# Mutating a helical minibinder against a TetR family regulator

A lone histidine sits among the acidic and hydrophobic side chains of this site on a TetR family transcriptional regulator from Micrococcales. The binder has 73 residues, with two helices joined by a loop. Every structure and every effect on binding described here is predicted by computation, not measured.

Target sequence: MGARGPYAKGKAKRAEILDVALEVIARDGYSAATVKNLADAAGLSQNGLLHYFGSKDALFAEILRHEDEVTAIETDADNRNFADDLVTGILDAIETEITSPGMTQLALRVTGEATEPEHVAHDYLRNRYETIRLLVRNALIDLQTAGRVAADVDADAVSALVFASWDGLRTQWLYDNTIDVRAHMVYLLRALGVDAPVVAEATAQAVPSAPR

Starting binder: SEEEIGAVERRIESLEIIKEMLEDAVDFMIETGLEGNNERYEKAFKLGQKKIEKISELIKQLKEDLRKLREAL

Modelled complex:
Amino acid sequence: MGARGPYAKGKAKRAEILDVALEVIARDGYSAATVKNLADAAGLSQNGLLHYFGSKDALFAEILRHEDEVTAIETDADNRNFADDLVTGILDAIETEITSPGMTQLALRVTGEATEPEHVAHDYLRNRYETIRLLVRNALIDLQTAGRVAADVDADAVSALVFASWDGLRTQWLYDNTIDVRAHMVYLLRALGVDAPVVAEATAQAVPSAPR
Amino acid sequence: SEEEIGAVERRIESLEIIKEMLEDAVDFMIETGLEGNNERYEKAFKLGQKKIEKISELIKQLKEDLRKLREAL
């Protein structure tokens, strides 16, 4: 019964290391998030840092997951009106990523590496993709039922294209920050028949952000 | 109507997915020790639990609505 001192102290230290890592990435960029720099910032040896996470891959995967999970909770997430919130939710996710280029870089790297089935983040990211696609699909079907999207629009295909375009646009944005990811996504949605002037022009509504 | 039933079914499905995402996030905070680390994470943890409770109640209400719609056919 109850937490043990070494176990509770170990969990508190893991949490401190994750916070330090997020601060380093936000302040100094992705390239500064080396095992050496993170260990120094946390007051640990490199071996001491890796003791808490097992590997560099696991550390980076957990940094990504920490940001994704905490941010998802902190976002005002009332999804009772998915059909009215779809475009807003997509645009909010874009705004979040654009304000943190270091985390965007980390996310793209981990996502690419995690395509390997044995990668520690493989199952987490696969489940995340499946979850987001299903939420977008359901929102599109609701818009079709409401007569706001044409009945012959392929909701499954649109949900996949939204994800693909998001990944591709944020990759291009890392190379050229003048790319207006938001405007391009809005253009794509309109071209696919998902164009609601109130939704495209409205202030963001609370929708759970899907972590990357 | 059949259309109303389908819409309620999709709403329940989406809410159950969102509930699972929030449960995973709260469980992740417990696993990593974030839930008691500082004031920000304590607030986020309690907020997540509250959101899960609200969504659970909404799902329960929607399942009762679905039952009534199906009986009316």

Mutations are always in the binder. Each mutant is made from the baseline, the best design so far, and compared with it.

1. Problem: In the binder's first helix, S14 hydrogen-bonds to target N138, and A25 rests against target E69 and I73. What does S14V+A25H do? Solution: The mutant is far inferior by the score and is discarded. No reliable bound arrangement emerges, so new contacts cannot be assigned. Valine lacks serine's hydroxyl and histidine needs more room than alanine, so either change could be responsible.

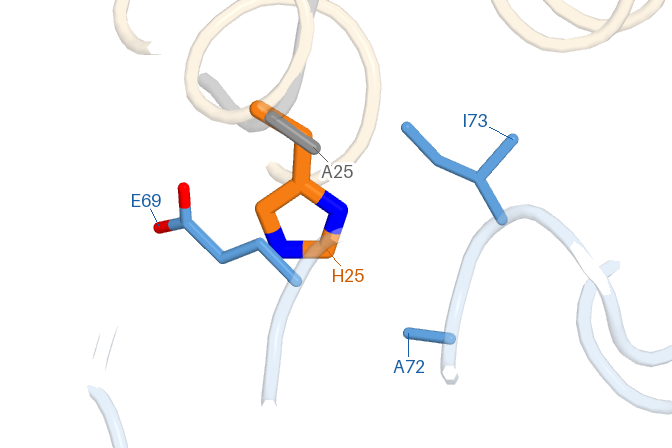
A25H beside target E69, A72 and I73, with the old side chain gray, the new one orange and target residues blue. Each close-up shows one of several predicted models, with close polar atoms joined by dashes; some don't hold up in repeat predictions, and the text doesn't count them.

2. Problem: Binder R10, in the first helix, lies against target I141, forms a salt bridge with D142 and hydrogen-bonds to T145. How does R10F compare? Solution: It is predicted to bind more weakly, and R10 stays. Phenylalanine keeps only the I141 contact, while binder A7 replaces E3 against target T145. Arginine probably suits this mixed surface because it offers both a hydrocarbon stem and a charged tip.

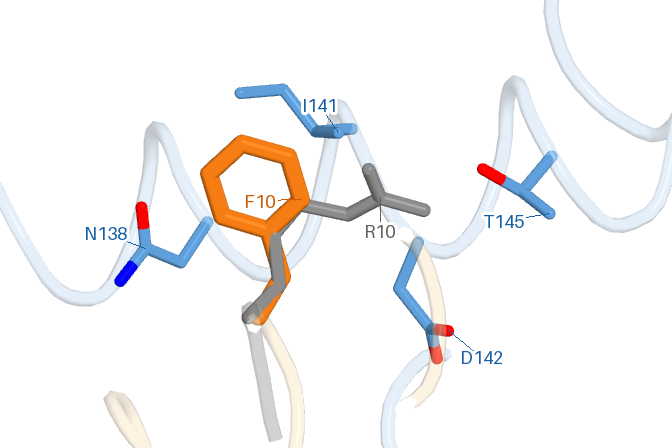
R10F with target N138, I141, D142 and T145.

3. Problem: One turn along, binder E13 leans on target L134 and hydrogen-bonds to N138. What follows from E13R? Solution: The score is essentially unchanged, so the baseline stands. Arginine only grazes target N138. Elsewhere, binder N38 gains a hydrogen bond to target D19, and binder I17 leaves target T131. A negative charge appears unnecessary at position 13.

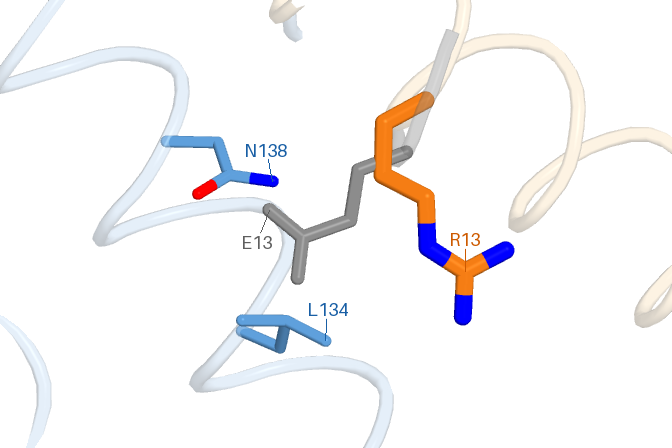
E13R with target L134 and N138.

4. Problem: Midway along the first helix, binder M21 contacts target T131, and A25 meets target E69 and I73. What is the effect of M21E+A25H? Solution: Weaker binding is predicted, and neither mutation is kept. Glutamate hardly reaches T131, whereas histidine retains alanine's partners. Replacing a hydrophobic side chain with a charge may be the cost, though histidine could contribute. Since A25H permits a bound arrangement here, S14V becomes the stronger suspect in mutant 1.

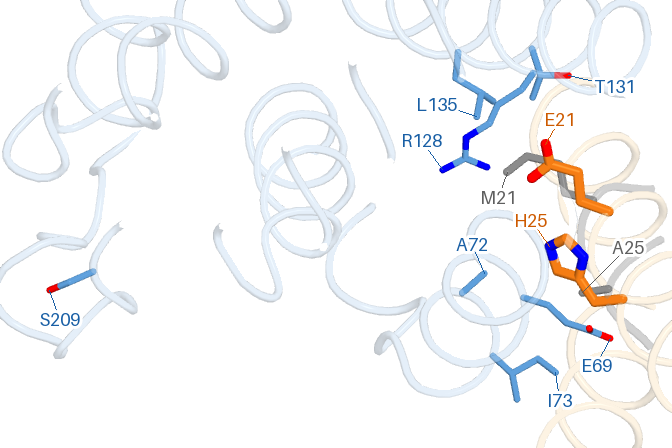
M21E+A25H with target E69, A72, I73, R128, T131 and L135.

5. Problem: Binder R11, in the first helix, skims target R80, N81 and F82, while A25 sits on target E69 and I73. How does R11Q+A25R fare? Solution: By the score it is inferior, leaving the baseline in place. Glutamine finds no stable partner. The new arginine contacts target E69, A72 and I73 and forms salt bridges with E69 and D78, but binder L22 loses target I73. A bulky residue at 25 may displace neighboring packing, although R11Q's share is unknown.

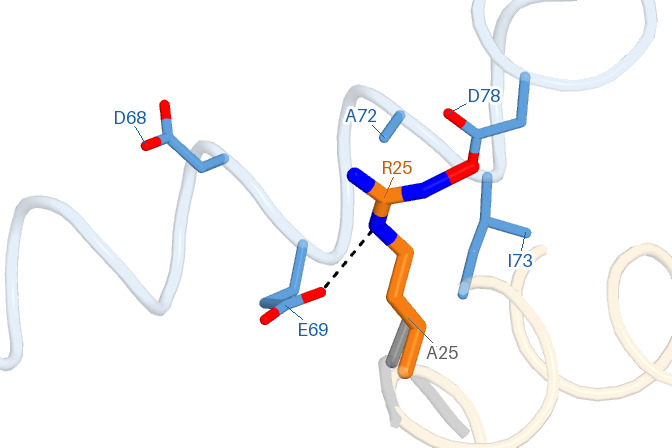
A25R with target D68, E69, A72, I73 and D78.

6. Problem: Binder E13 touches target L134 and hydrogen-bonds to N138, and binder L22, farther along the same helix, meets target I73. What does E13Q+L22F bring? Solution: This mutant is predicted to bind more tightly and becomes the baseline, carrying both mutations forward. Glutamine preserves glutamate's contacts without the charge, and phenylalanine covers target A72 as well as I73. The wider hydrophobic contact is a plausible benefit, but neither mutation is tested alone.

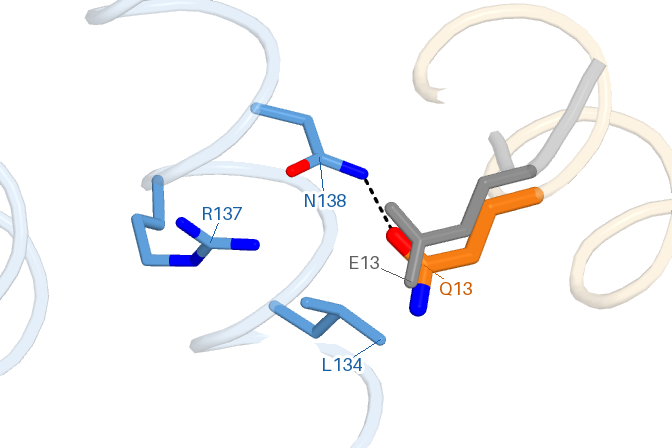
E13Q with target L134, R137 and N138.

7. Problem: In the baseline's second helix, R40 forms salt bridges with target E67 and E74, and A44 brushes target V70, I73 and E74. What happens with R40K+A44G? Solution: The pair is inferior by the score and is dropped. Lysine pairs with target D19 instead, glycine just grazes I73, and binder L34 loses target H66. Arginine's broad tip may span the glutamates better than lysine's, and glycine may also loosen the helix.

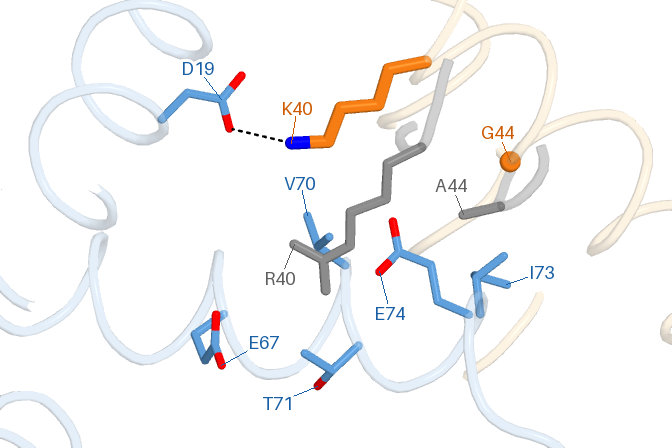
R40K+A44G with target D19, E67, V70, I73 and E74.

8. Problem: Late in the first helix, binder F28 lies against target E62 and H66, while binder R40 pairs with target E67 and E74. What does F28K+R40I change? Solution: Predicted binding is much weaker, so the baseline holds. Lysine forms a salt bridge with E62 and contacts target R65 and E69, but its charge sits close to that of R65. Isoleucine has no lasting target contact. Repulsion, lost ring packing and the missing R40 salt bridges could all contribute.

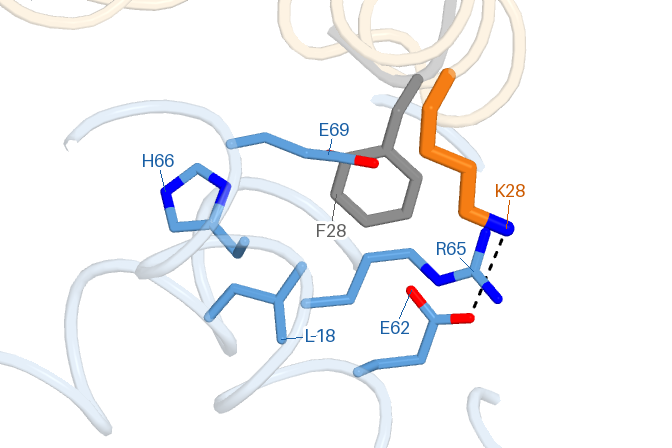
F28K with target L18, E62, R65, H66 and E69.

9. Problem: Binder M29, in the first helix, lightly touches target V70 and I73, and binder L47, in the second, rests on I73. How does M29Q+L47A perform? Solution: It is inferior by a wide margin in the score and is set aside. Glutamine keeps methionine's faint contacts, but alanine scarcely reaches I73. Binder K51 gains a salt bridge with target D78. Both mutations remove hydrophobic surface around I73, which may outweigh that gain.

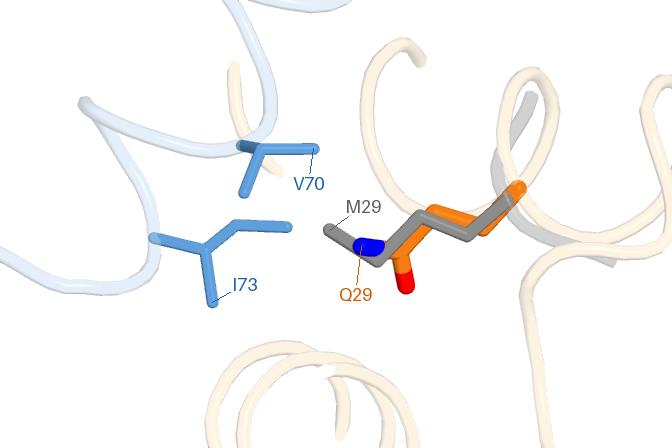
M29Q with target V70 and I73.

10. Problem: In the first helix, binder I18 nestles against target F82 and L135. In the second, Y41 contacts target H66 and V70 and hydrogen-bonds to H66. What results from I18D+Y41K? Solution: The mutant is predicted to bind far more weakly and is not retained. Aspartate only grazes L135, lysine keeps just the packing against H66, and binder L34 loses target A15 and H66. Charged groups probably suit these hydrophobic contacts poorly, though the two effects cannot be separated.

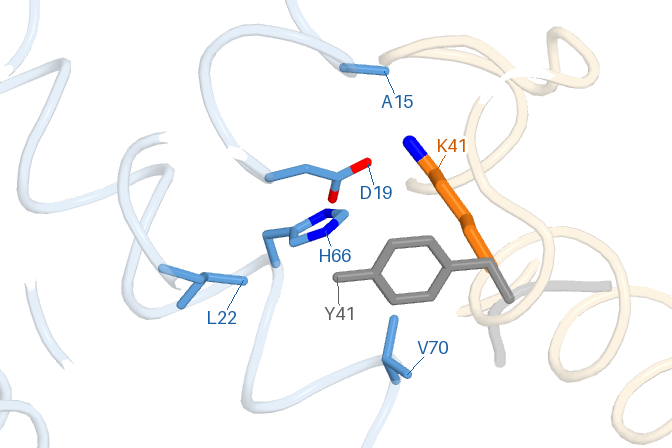
Y41K with target A15, D19, L22, H66 and V70.

11. Problem: Binder Q13 contacts target L134 and hydrogen-bonds to N138, while G33, in the loop, skims target K11 and A15. What does Q13I+G33Y do? Solution: The score marks it as greatly inferior, and both mutations are dropped. Isoleucine makes only glancing contacts, and tyrosine has no steady partner. Binder L34 again loses target A15 and H66. Since E13R gives up the N138 hydrogen bond with little effect, a loop distorted by losing its flexible glycine is the likelier, though unproven, cause.

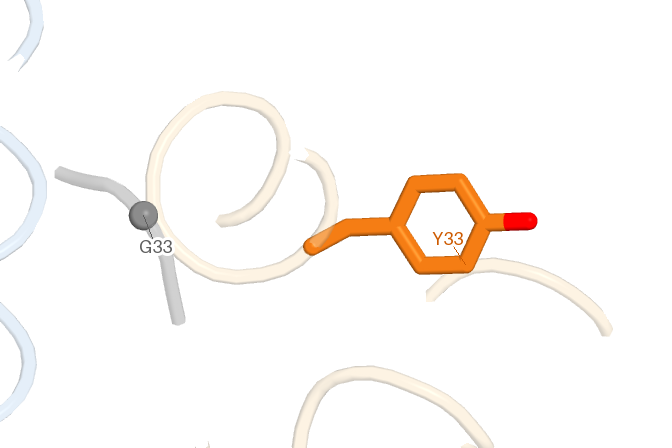
G33Y, with the old binder superimposed on the new pose and no target residue near enough to draw.

12. Problem: Binder S14 touches target F82 and hydrogen-bonds to N138, and binder R40 bridges target E67 and E74. How does S14K+R40Q compare? Solution: Much weaker binding is predicted, and the baseline is unchanged. No dependable bound arrangement is found. Both mutants that replace S14 share this result, whereas the other R40 mutants still dock. This suggests that position 14 needs a small polar residue, although it is never mutated alone.

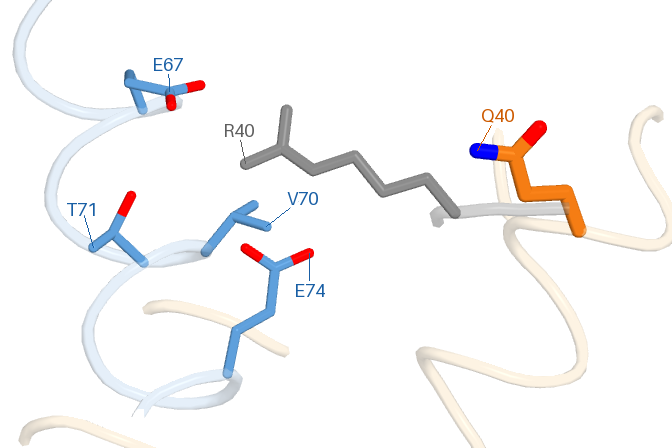
R40Q with target E67, V70, T71 and E74, with the mutant superimposed on the earlier design's pose.

13. Problem: Binder Y41 lies against target H66 and V70 and hydrogen-bonds to H66. What is the effect of Y41F? Solution: It is superior by the score and becomes the baseline. Phenylalanine gives up the hydrogen bond but keeps both packing partners. Binder F22 gains contact with target D76, L34 with target L18, and A44 with target V70, while binder K51 loses a hydrogen bond to the target T75 backbone. The ring seems to be what matters, and removing its hydroxyl may let neighboring residues settle closer.

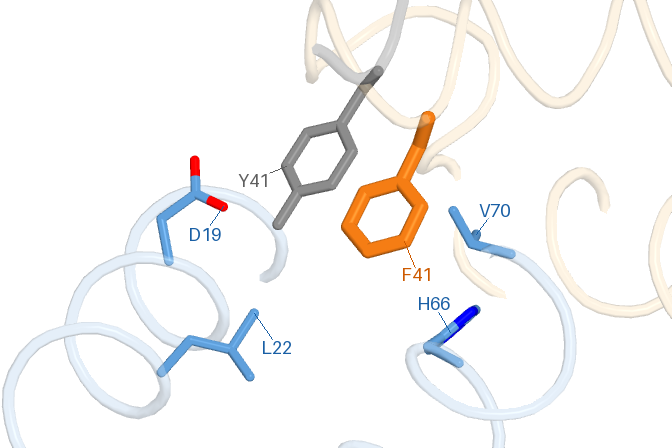
Y41F with target D19, L22, H66 and V70.

14. Problem: Binder N37, in the loop, touches target A15, and binder F41 covers target H66 and V70. What follows from N37Q+F41V? Solution: This pair is predicted to bind much more weakly and is discarded. Glutamine adds a hydrogen bond to the A15 backbone, but valine hardly reaches H66. Binder T32 also loses H66, and binder A44 loses V70. Valine is probably too short to replace the ring, though N37Q may share responsibility.

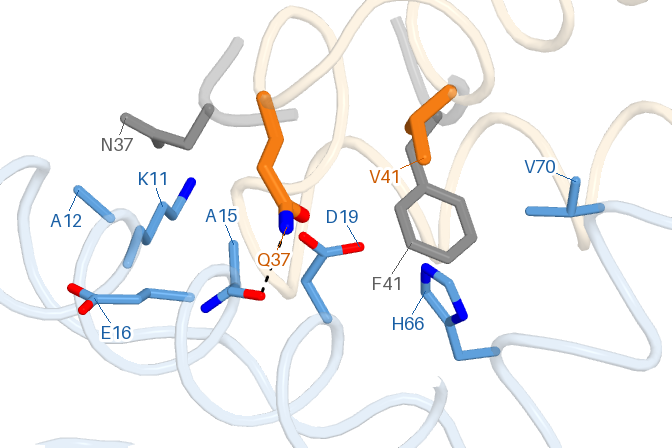
N37Q+F41V with target A15, D19, H66 and V70.

15. Problem: Binder M29 makes only light contact with target H66, V70 and I73. What does M29S do? Solution: It proves far inferior by the score, so methionine stays. Serine merely brushes H66. The small change in contacts does not explain so large an effect. Methionine may shield the hydrophobic patch or support the binder's own fold, which would also fit the M29Q+L47A result.

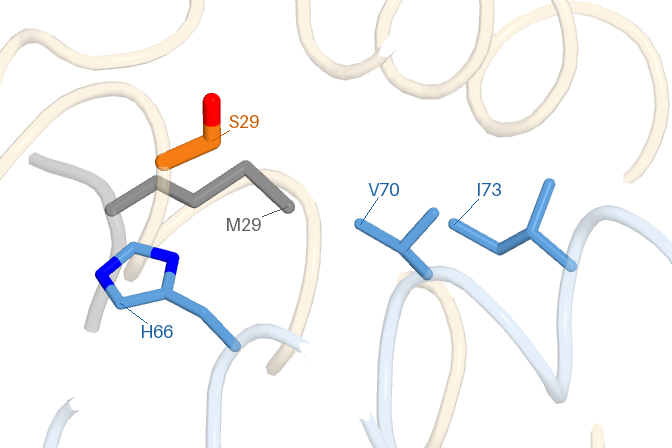
M29S with target H66, V70 and I73.

The best design is mutant 13, which carries E13Q+L22F+Y41F. It is far superior to the starting binder by the score, and its interface is predicted with confidence.

Final binder: SEEEIGAVERRIQSLEIIKEMFEDAVDFMIETGLEGNNERFEKAFKLGQKKIEKISELIKQLKEDLRKLREAL

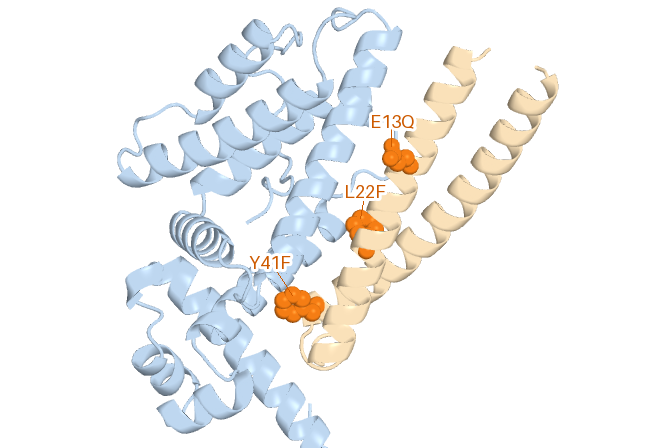
The final complex, with the target pale blue, the binder pale orange and the side chains that differ from the start shown as orange spheres.

For this target, the predictions favor hydrophobic packing supported by a few well-placed polar groups. Around target H66, V70 and I73, they favor aromatic rings at binder positions 22, 28 and 41, with phenylalanine preferred to tyrosine at 41, alongside M29 and L47. Binder I17 and I18 supply hydrophobic contact with target L135 and its surroundings. The favored polar anchors are binder R10 at target D142, a small S14 at target N138, and R40 at target E67 and E74. Glutamine suits position 13, while alanine at 25 and glycine at 33 are best left in place.

The predictions disfavor charges at hydrophobic contacts, a lysine near target R65, and shorter side chains around target V70 and I73. Support is most direct for R10, M29 and F41, because single mutations isolate their effects. An added salt bridge or hydrogen bond does not guarantee tighter predicted binding, and a residue with little target contact can still matter.